# Designing a nanobody against a DPANN thioredoxin-like protein

The target is a thioredoxin-like fold domain-containing protein from the DPANN group of archaea, possibly just one domain of it.

Target sequence: MKVKIFTKDECPNCPQAKDIGEKLETEGHNIEYYNISTIDGLTESSFYRIMSTPSILITEDDNKERNAWRSTLPSITEIRKVLAK

The binder is a nanobody (VHH), with binding loops CDR1, CDR2 and CDR3.

Starting design: QVQLQESGGGLVQPGGSLRLSCAASGSIERFLVMGWYRQDPGKGRELVALIVLGIHTRYAGSVKGRFTISRDNAKNTVYLEMSSLKPEDTAVYYCNAWRPGSSSDLQEFWGQGTQVTVSS

Predicted complex (target, then binder):
């Protein structure tokens, strides 16, 4: 599974999402960061219909969506439950 | 208020070609992303193609090499050129667009859809 973290420039709540990503990386999880102020980040967010930041998405390794938090950041515990299956 | 109107759908034989058009009521240069989605009867909607900032394109794997998305700013229109059409391409095709809203979030718009039917 992959954890995709969507941020933008000048985003007050994005530091919290990045902190979640850093903790999950130290646990050995696959974390991808996308800045929607860039072409590549905007393309990825559009593909998954991410319309606001921060957002967190969990996909299978084949990029099929499994879970998404598009409005409010989840707790790291909520994310860990999905990653544990 | 922005309106998106699809056209160009119809009945076509396998191996045939079709061009879909999506006309916008305002300048399409204000949209960061435009794209095409399709929906099979009784199934969910799936992405077909995206054009980002008018230059970066991305396609679903099932249509790559057969479909081309493009933008014509003078006509306020996005196109989907479809070739080598297959029966599995049969669907309602929807135009989609995203732009900055008055807030920090993106604003999304949908067209009403155009039917494409591929059968012998």
């Amino acid at each position: 599974m992959k954890v995709k973290i969507f941020t933008k420039d000048e985003c007050p709540n994005c530091p919290q999402a990045k902190d979640i990503g850093e903790k999950l990386e130290t646990e050995g999880h696959n974390i991808e960061y996308y800045n929607i102020s860039t072409i590549d980040g905007l393309t990825e967010s559009s593909f998954y219909r991410i319309m606001s930041t921060p957002s967190i998405l969990i996909t299978e390794d084949d990029n099929k969506e499994r879970n998404a938090w598009r409005s409010t950041l989840p707790s790291i515990t909520e994310i860990r439950k999905v990653l544990a299956k | 208020q922005v309106q998106l109107q699809e056209s160009g759908g119809g009945l076509v034989q396998p191996g045939g070609s079709l061009r879909l058009s999506c006309a916008a009521s305002g300048s399409i240069e204000r949209f960061l992303v435009m794209g095409w989605y399709r929906q099979d009867p009784g199934k969910g909607r799936e992405l077909v193609a995206l054009i980002v900032l008018g230059i970066h394109t991305r396609y679903a794997g099932s249509v790559k090499g057969r479909f081309t998305i493009s933008r014509d700013n003078a006509k306020n229109t996005v196109y989907l050129e479809m070739s080598s059409l297959k029966p599995e391409d049969t669907a309602v095709y929807y135009c989609n667009a995203w732009r900055p809203g008055s807030s920090s979030d993106l604003q999304e718009f949908w067209g009403q859809g155009t039917q494409v039917t591929v059968s012998s």

The site covers a helical stretch of the target from I39 to F47, with loop residues I36 and R49 to S52 on either side. Numbering is sequential along each chain and follows no antibody scheme. All structures and binding outcomes here are computer predictions, not measurements. Each mutant is built on the current lead, initially the starting design, and compared with it. Substitutions are always in the binder.

## L32Y/V52H

Q: How does L32Y/V52H stack up against the current lead on predicted binding?

A: Behind it. In the lead, L32 in CDR1 and V52 in CDR2 rest against target L42, with V52 also meeting T43. The mutant cannot be placed on the target reliably, so its contacts are unknown. Larger, more polar rings may fit poorly here, but neither substitution can be singled out.

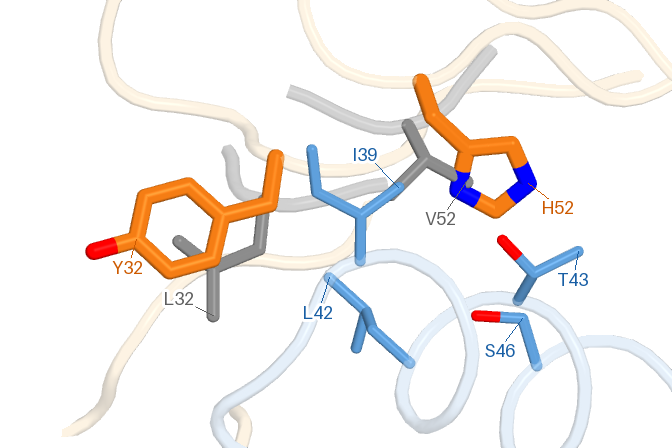
V52H and L32Y near target I39, L42, T43 and S46, with old side chains gray, new ones orange and target residues blue. Each close-up shows one of several predicted models, with close polar atoms joined by dashes; the discussion ignores those that don't recur across predictions.

## L53W/D105I

Q: Does L53W/D105I push the computed affinity up or down?

A: Neither direction, it seems. Tryptophan at CDR2 position 53 lies against target I39, as leucine does. In CDR3, D105 contacts target S52, whereas isoleucine only grazes M51 and S52. The added hydrophobic bulk finds no substantial new partner.

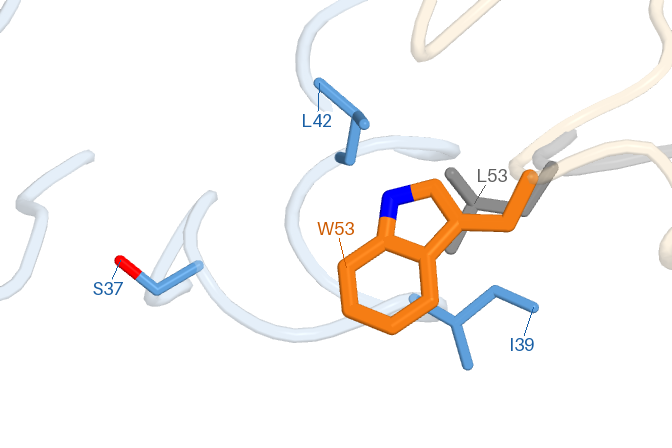
L53W with target S37, I39 and L42.

## H56R

Q: Is H56R predicted to hold the target more firmly than the current lead does?

A: Yes, far more firmly. Arginine at this CDR2 position keeps histidine's contact with target I39 and adds a salt bridge to D40. Its long, positively charged side chain probably suits a spot where a hydrophobic residue adjoins an acid. Binder L50 also gains contact with target F47, and binder L53 with L42. This mutant becomes the lead.

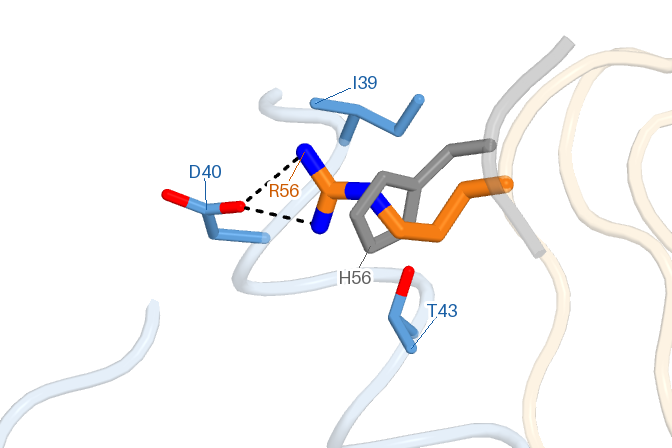
H56R with target I39, D40 and T43.

## Y59F

Q: Where does Y59F stand against the current lead on modelled binding?

A: Roughly level. Neither tyrosine nor phenylalanine at this CDR2 position touches the target consistently, which probably explains why removing the hydroxyl matters so little. The lead stays as it is.

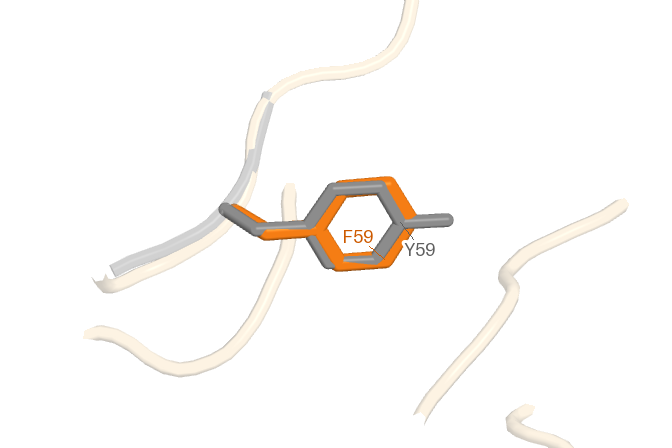
Y59F, with no target residue close enough to be drawn.

## Y59F/L106F

Q: Would you expect Y59F/L106F to raise or lower affinity?

A: The prediction is that it rises. In CDR3, L106 makes a backbone-to-backbone hydrogen bond with target M51. F106 instead nestles against I36, L42 and M51, a hydrophobic patch well suited to an aromatic ring. F59 only brushes target F47, and Y59F alone is neutral, so L106F is the likely source of the gain. Both substitutions are carried forward.

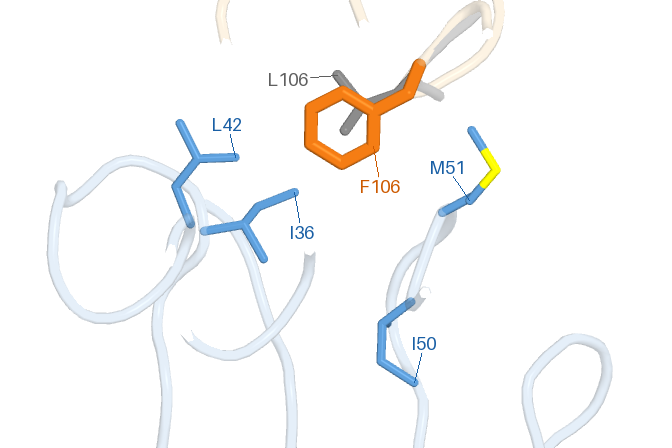
L106F with target I36, L42, I50 and M51.

## L32D

Q: Does L32D leave the target more firmly bound in the prediction?

A: Yes, more firmly. In this lead, L32 only skims target L42, and aspartate does the same, so local contacts do not explain the gain. Elsewhere, binder F106 picks up the backbone hydrogen bond with target M51, which hints at an indirect effect. L32D joins the lead.

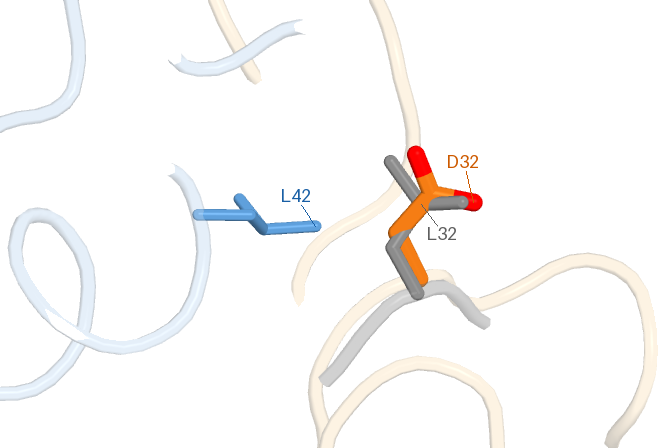
L32D with target L42.

## E108V

Q: How does E108V compare with the current lead on computed binding?

A: It falls behind. E108 in CDR3 forms a salt bridge with target R49 and leans on M51; valine keeps only the M51 contact. Binder framework residue Y37 also loses its hydrogen bond to R49. Binder R45 gains a backbone hydrogen bond to that arginine, but apparently cannot make up for the missing charge pair.

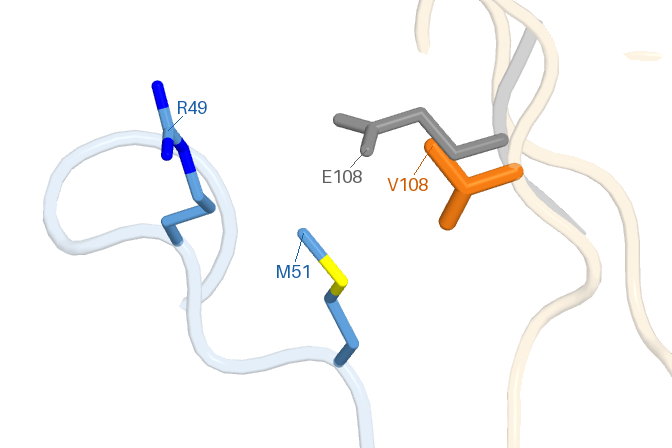
E108V with target R49 and M51.

## L50N/F106Y

Q: Which way does L50N/F106Y move the predicted affinity?

A: Neither way, it seems. In CDR2, asparagine trades L50's nonpolar contacts with target S46 and F47 for a hydrogen bond to S46. Y106 retains the ring's contacts with target I36, L42 and M51, as well as the backbone bond. Binder Y37 loses its hydrogen bond to target R49. The pair is tolerated, though opposing effects could be cancelling.

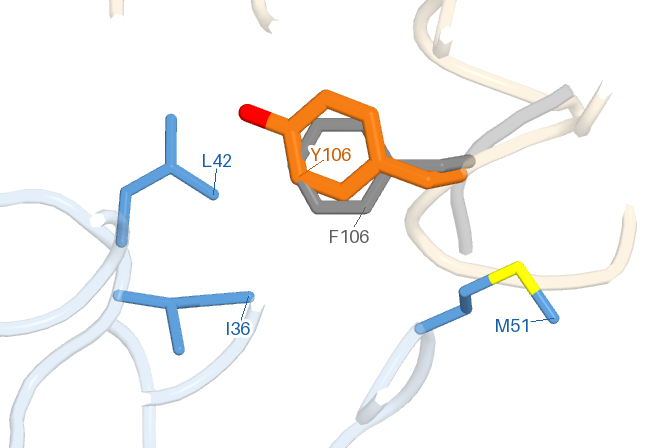
F106Y with target I36, L42 and M51.

## S103G/E108R

Q: Is S103G/E108R expected to grip the target more firmly than the current lead?

A: No, far less firmly. R108 still touches target M51, but puts a positive charge beside R49 where glutamate offers a salt bridge. Binder Y37 loses its bond to R49, and binder W98 its contact with I50. G103 in CDR3, unlike the unengaged serine, makes a backbone hydrogen bond to target K8, and binder R45 makes one to R49. Repulsion is the likely cause, given E108V, although this pair does not isolate it.

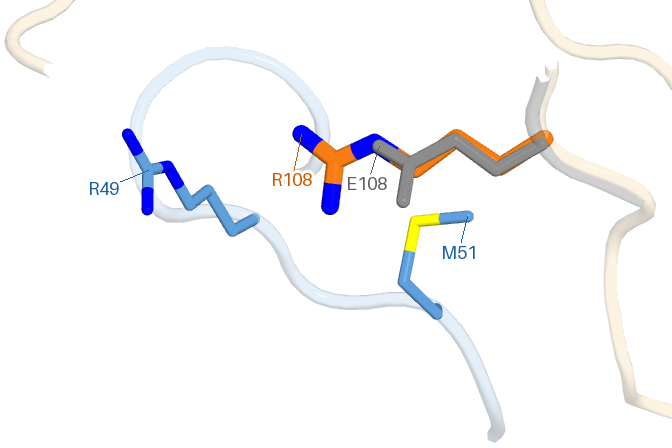
E108R with target R49 and M51.

## F106P

Q: How does F106P measure up to the current lead on predicted binding?

A: It trails. Proline gives up the contacts with target I36, L42 and M51, and has no backbone NH to donate; the hydrogen bond with M51 disappears. Binder P100 reaches I36, but binder W98 slips off target R49 and I50. The aromatic residue may therefore help seat the rest of CDR3.

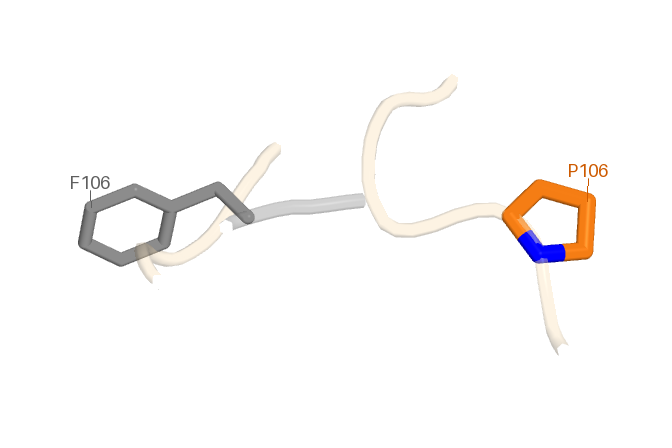
F106P, with the old binder laid onto the new pose and no target residue close enough to be drawn.

## W98Q

Q: Does W98Q send the modelled affinity up or down?

A: Down. W98 in CDR3 spreads across target S46, R49, I50 and M51, while glutamine reaches only M51. A narrow, polar side chain seems unable to cover the surface that the broad indole ring does.

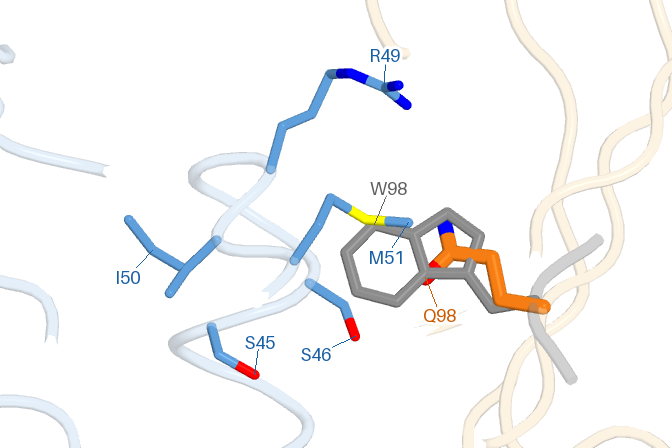
W98Q with target S45, S46, R49, I50 and M51.

## D105E

Q: Does D105E give a firmer predicted hold than the current lead has?

A: No, about as firm. The longer acid touches target S52 just as aspartate does. Neighbouring binder S104 gains a backbone-to-backbone hydrogen bond with target T53, without evident benefit. Position 105 appears permissive, as the mutant containing D105I also suggests.

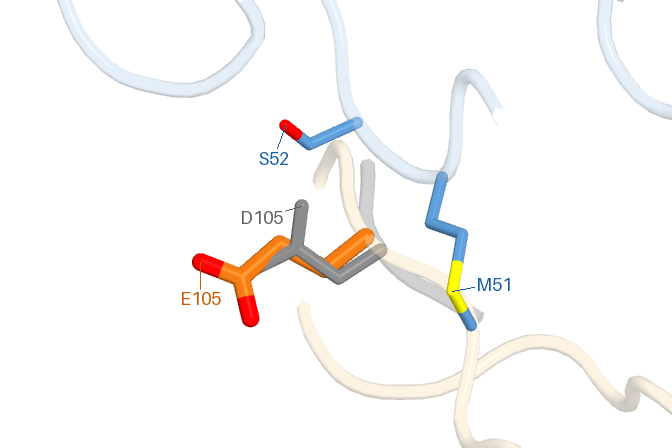
D105E with target M51 and S52.

## R58W

Q: How does R58W fare against the current lead on computed binding?

A: It comes in behind. R58 in CDR2 lies along target T43 and F47 and forms a salt bridge with E44. Tryptophan keeps only F47. Contacts also lapse between binder V33 and target S46, binder Y37 and target R49, and binder R56 and target T43. This spot probably needs arginine's charge and flexible reach more than a large ring.

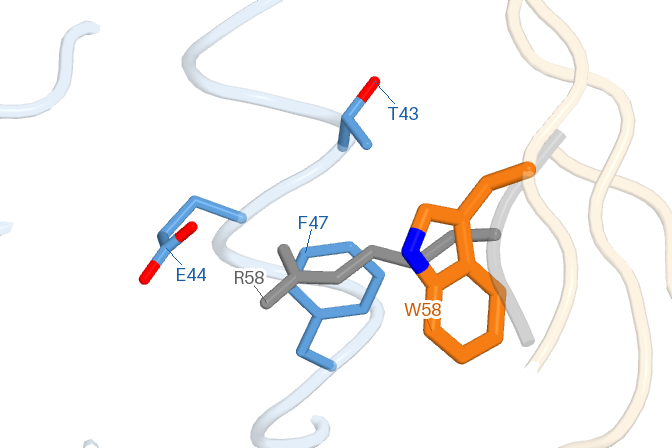
R58W with target T43, E44 and F47.

## S104V/E108W

Q: Is affinity predicted to go up or down with S104V/E108W?

A: Down, by a wide margin. W108 lies against target R49 and M51 but cannot form the salt bridge. In CDR3, V104 loses serine's faint contact with target M51 and S52. Binder Y37 loses its bond to R49 and binder W98 leaves R49 and I50, though binder P100 gains target L42. The result fits a need for an acid at 108, but S104V may contribute.

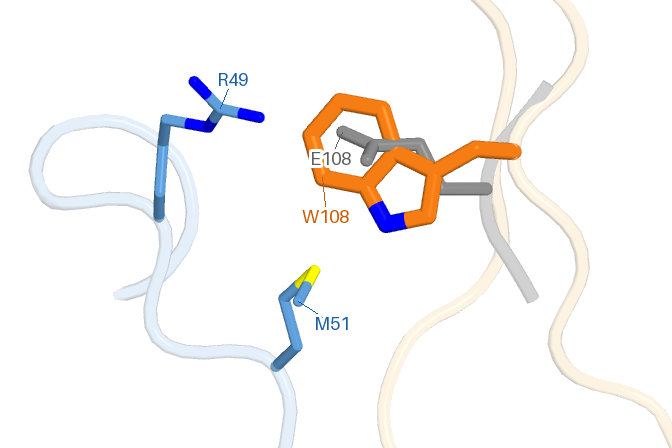
E108W with target R49 and M51.

## L50F

Q: Is the target modelled as more firmly bound with L50F?

A: No, less firmly. Phenylalanine keeps leucine's contacts with target S46 and F47 and adds T43, but binder R58 loses T43. The ring may crowd its neighbour, which would fit the tolerance of the mutant carrying the smaller asparagine.

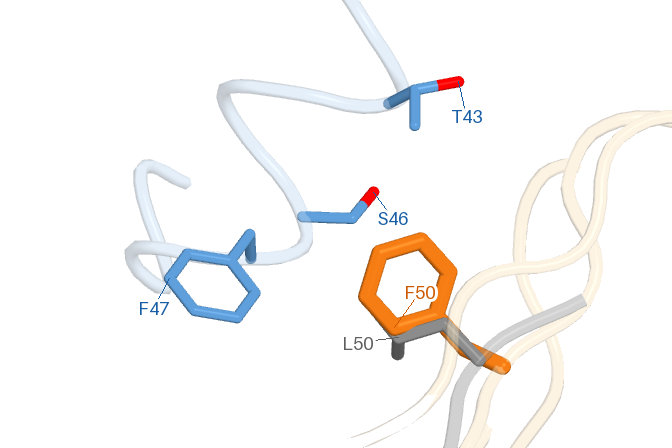
L50F with target T43, S46 and F47.

## V52T/L53I

Q: How does V52T/L53I stack up against the current lead in the binding prediction?

A: Far behind it. T52 keeps valine's contacts with target L42 and T43, but brings a hydroxyl to a largely nonpolar spot. I53 only glances off target I39 and L42, where leucine sits snugly. Since the mutant containing L53W is tolerated, branching close to the backbone may matter more than size at 53. Either substitution, or both, could cause the drop.

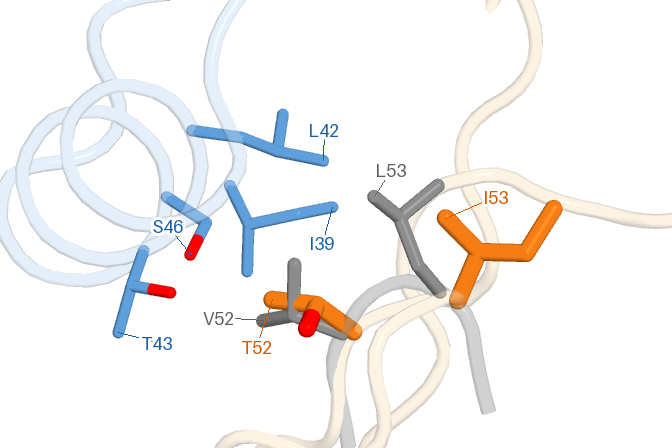
V52T and L53I with target I39, L42, T43 and S46.

## R56P

Q: Does R56P push the expected affinity up or down?

A: Sharply down. Proline loses arginine's salt bridge to target D40 and its contacts with I39 and T43, and the binder shifts position. Binder V33, L50 and L53 lose target S46, F47 and L42, respectively. New contacts from binder V52 to I39 and binder T57 to T43, including a hydrogen bond, do not compensate. Proline may distort CDR2 as well as removing the charge.

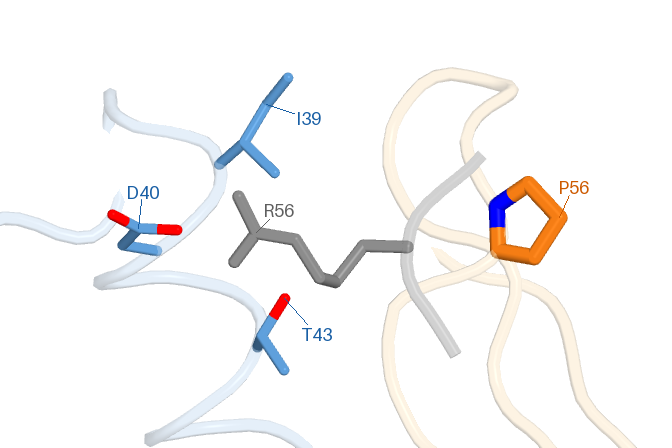
R56P with target I39, D40 and T43.

## L50Y/D105Q

Q: Is L50Y/D105Q predicted to bind more firmly than the current lead?

A: No, less firmly. Y50 keeps leucine's contacts with target S46 and F47, adds T43, and hydrogen bonds to the backbone of T43 and F47. Q105 retains the contact with target S52, and binder S104 gains a backbone bond with T53. These additions do not explain the decline. L50F points to ring bulk at 50 as the likelier cause, though D105Q is not tested alone.

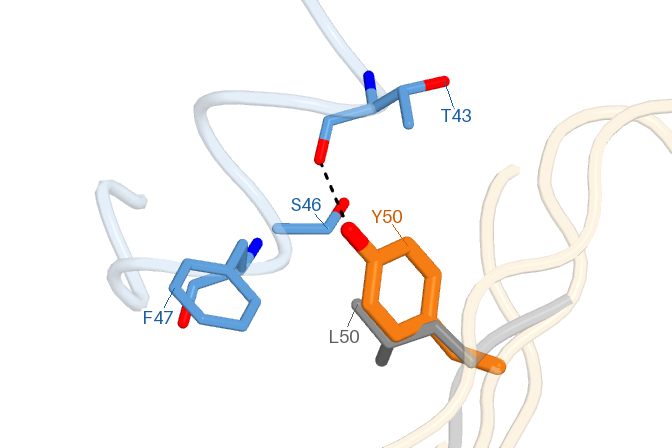
L50Y with target T43, S46 and F47.

## S104T

Q: Where does S104T land relative to the current lead on predicted binding?

A: About level. Serine lightly touches target M51 and S52, whereas threonine contacts C11 and forms a backbone-to-backbone hydrogen bond with T53. As with D105E, reaching T53 brings no clear gain, and the lead is unchanged.

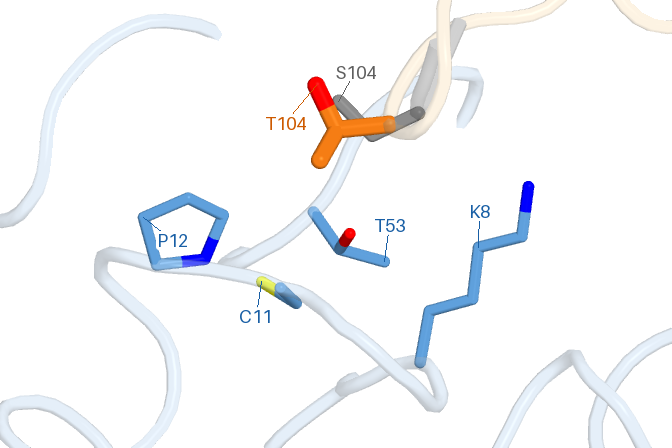
S104T with target K8, C11, P12 and T53.

## The resulting design

The best design overall carries L32D/H56R/Y59F/L106F. It is predicted to bind far better than the starting design, and its interface is modelled with confidence.

Final design: QVQLQESGGGLVQPGGSLRLSCAASGSIERFDVMGWYRQDPGKGRELVALIVLGIRTRFAGSVKGRFTISRDNAKNTVYLEMSSLKPEDTAVYYCNAWRPGSSSDFQEFWGQGTQVTVSS

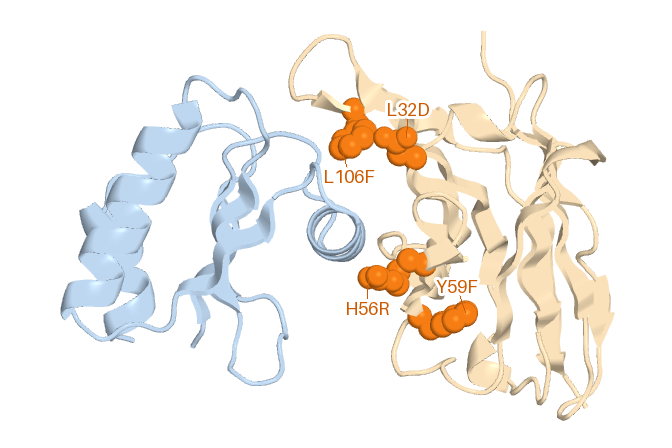
The whole final complex, with the target pale blue, the binder pale orange and side chains that differ from the start as orange spheres.

## What this target wants from a binder

The predictions favor complementary charges around a hydrophobic centre. Binder arginines at 56 and 58 pair with target D40 and E44, while binder glutamate at 108 pairs with target R49. Every mutant that gives up one of these salt bridges is predicted to bind less well.

In CDR3, they favor tryptophan at 98, spanning target S46 and R49 to M51, and an aromatic ring at 106 against I36, L42 and M51. Phenylalanine serves there, and tyrosine appears acceptable. In CDR2, they favor a modest side chain such as leucine at 50, and keeping V52 and L53 against the target helix. Aspartate is preferred to leucine at binder position 32, for unclear reasons, while 59, 104 and 105 show some latitude.

The predictions argue against proline at 56 or 106, aromatic rings at 50, and a neutral or positive residue at 108. Extra contacts alone are a poor guide here: the favored binder preserves the charge pairs and covers the hydrophobic patch without crowding its own neighbouring side chains.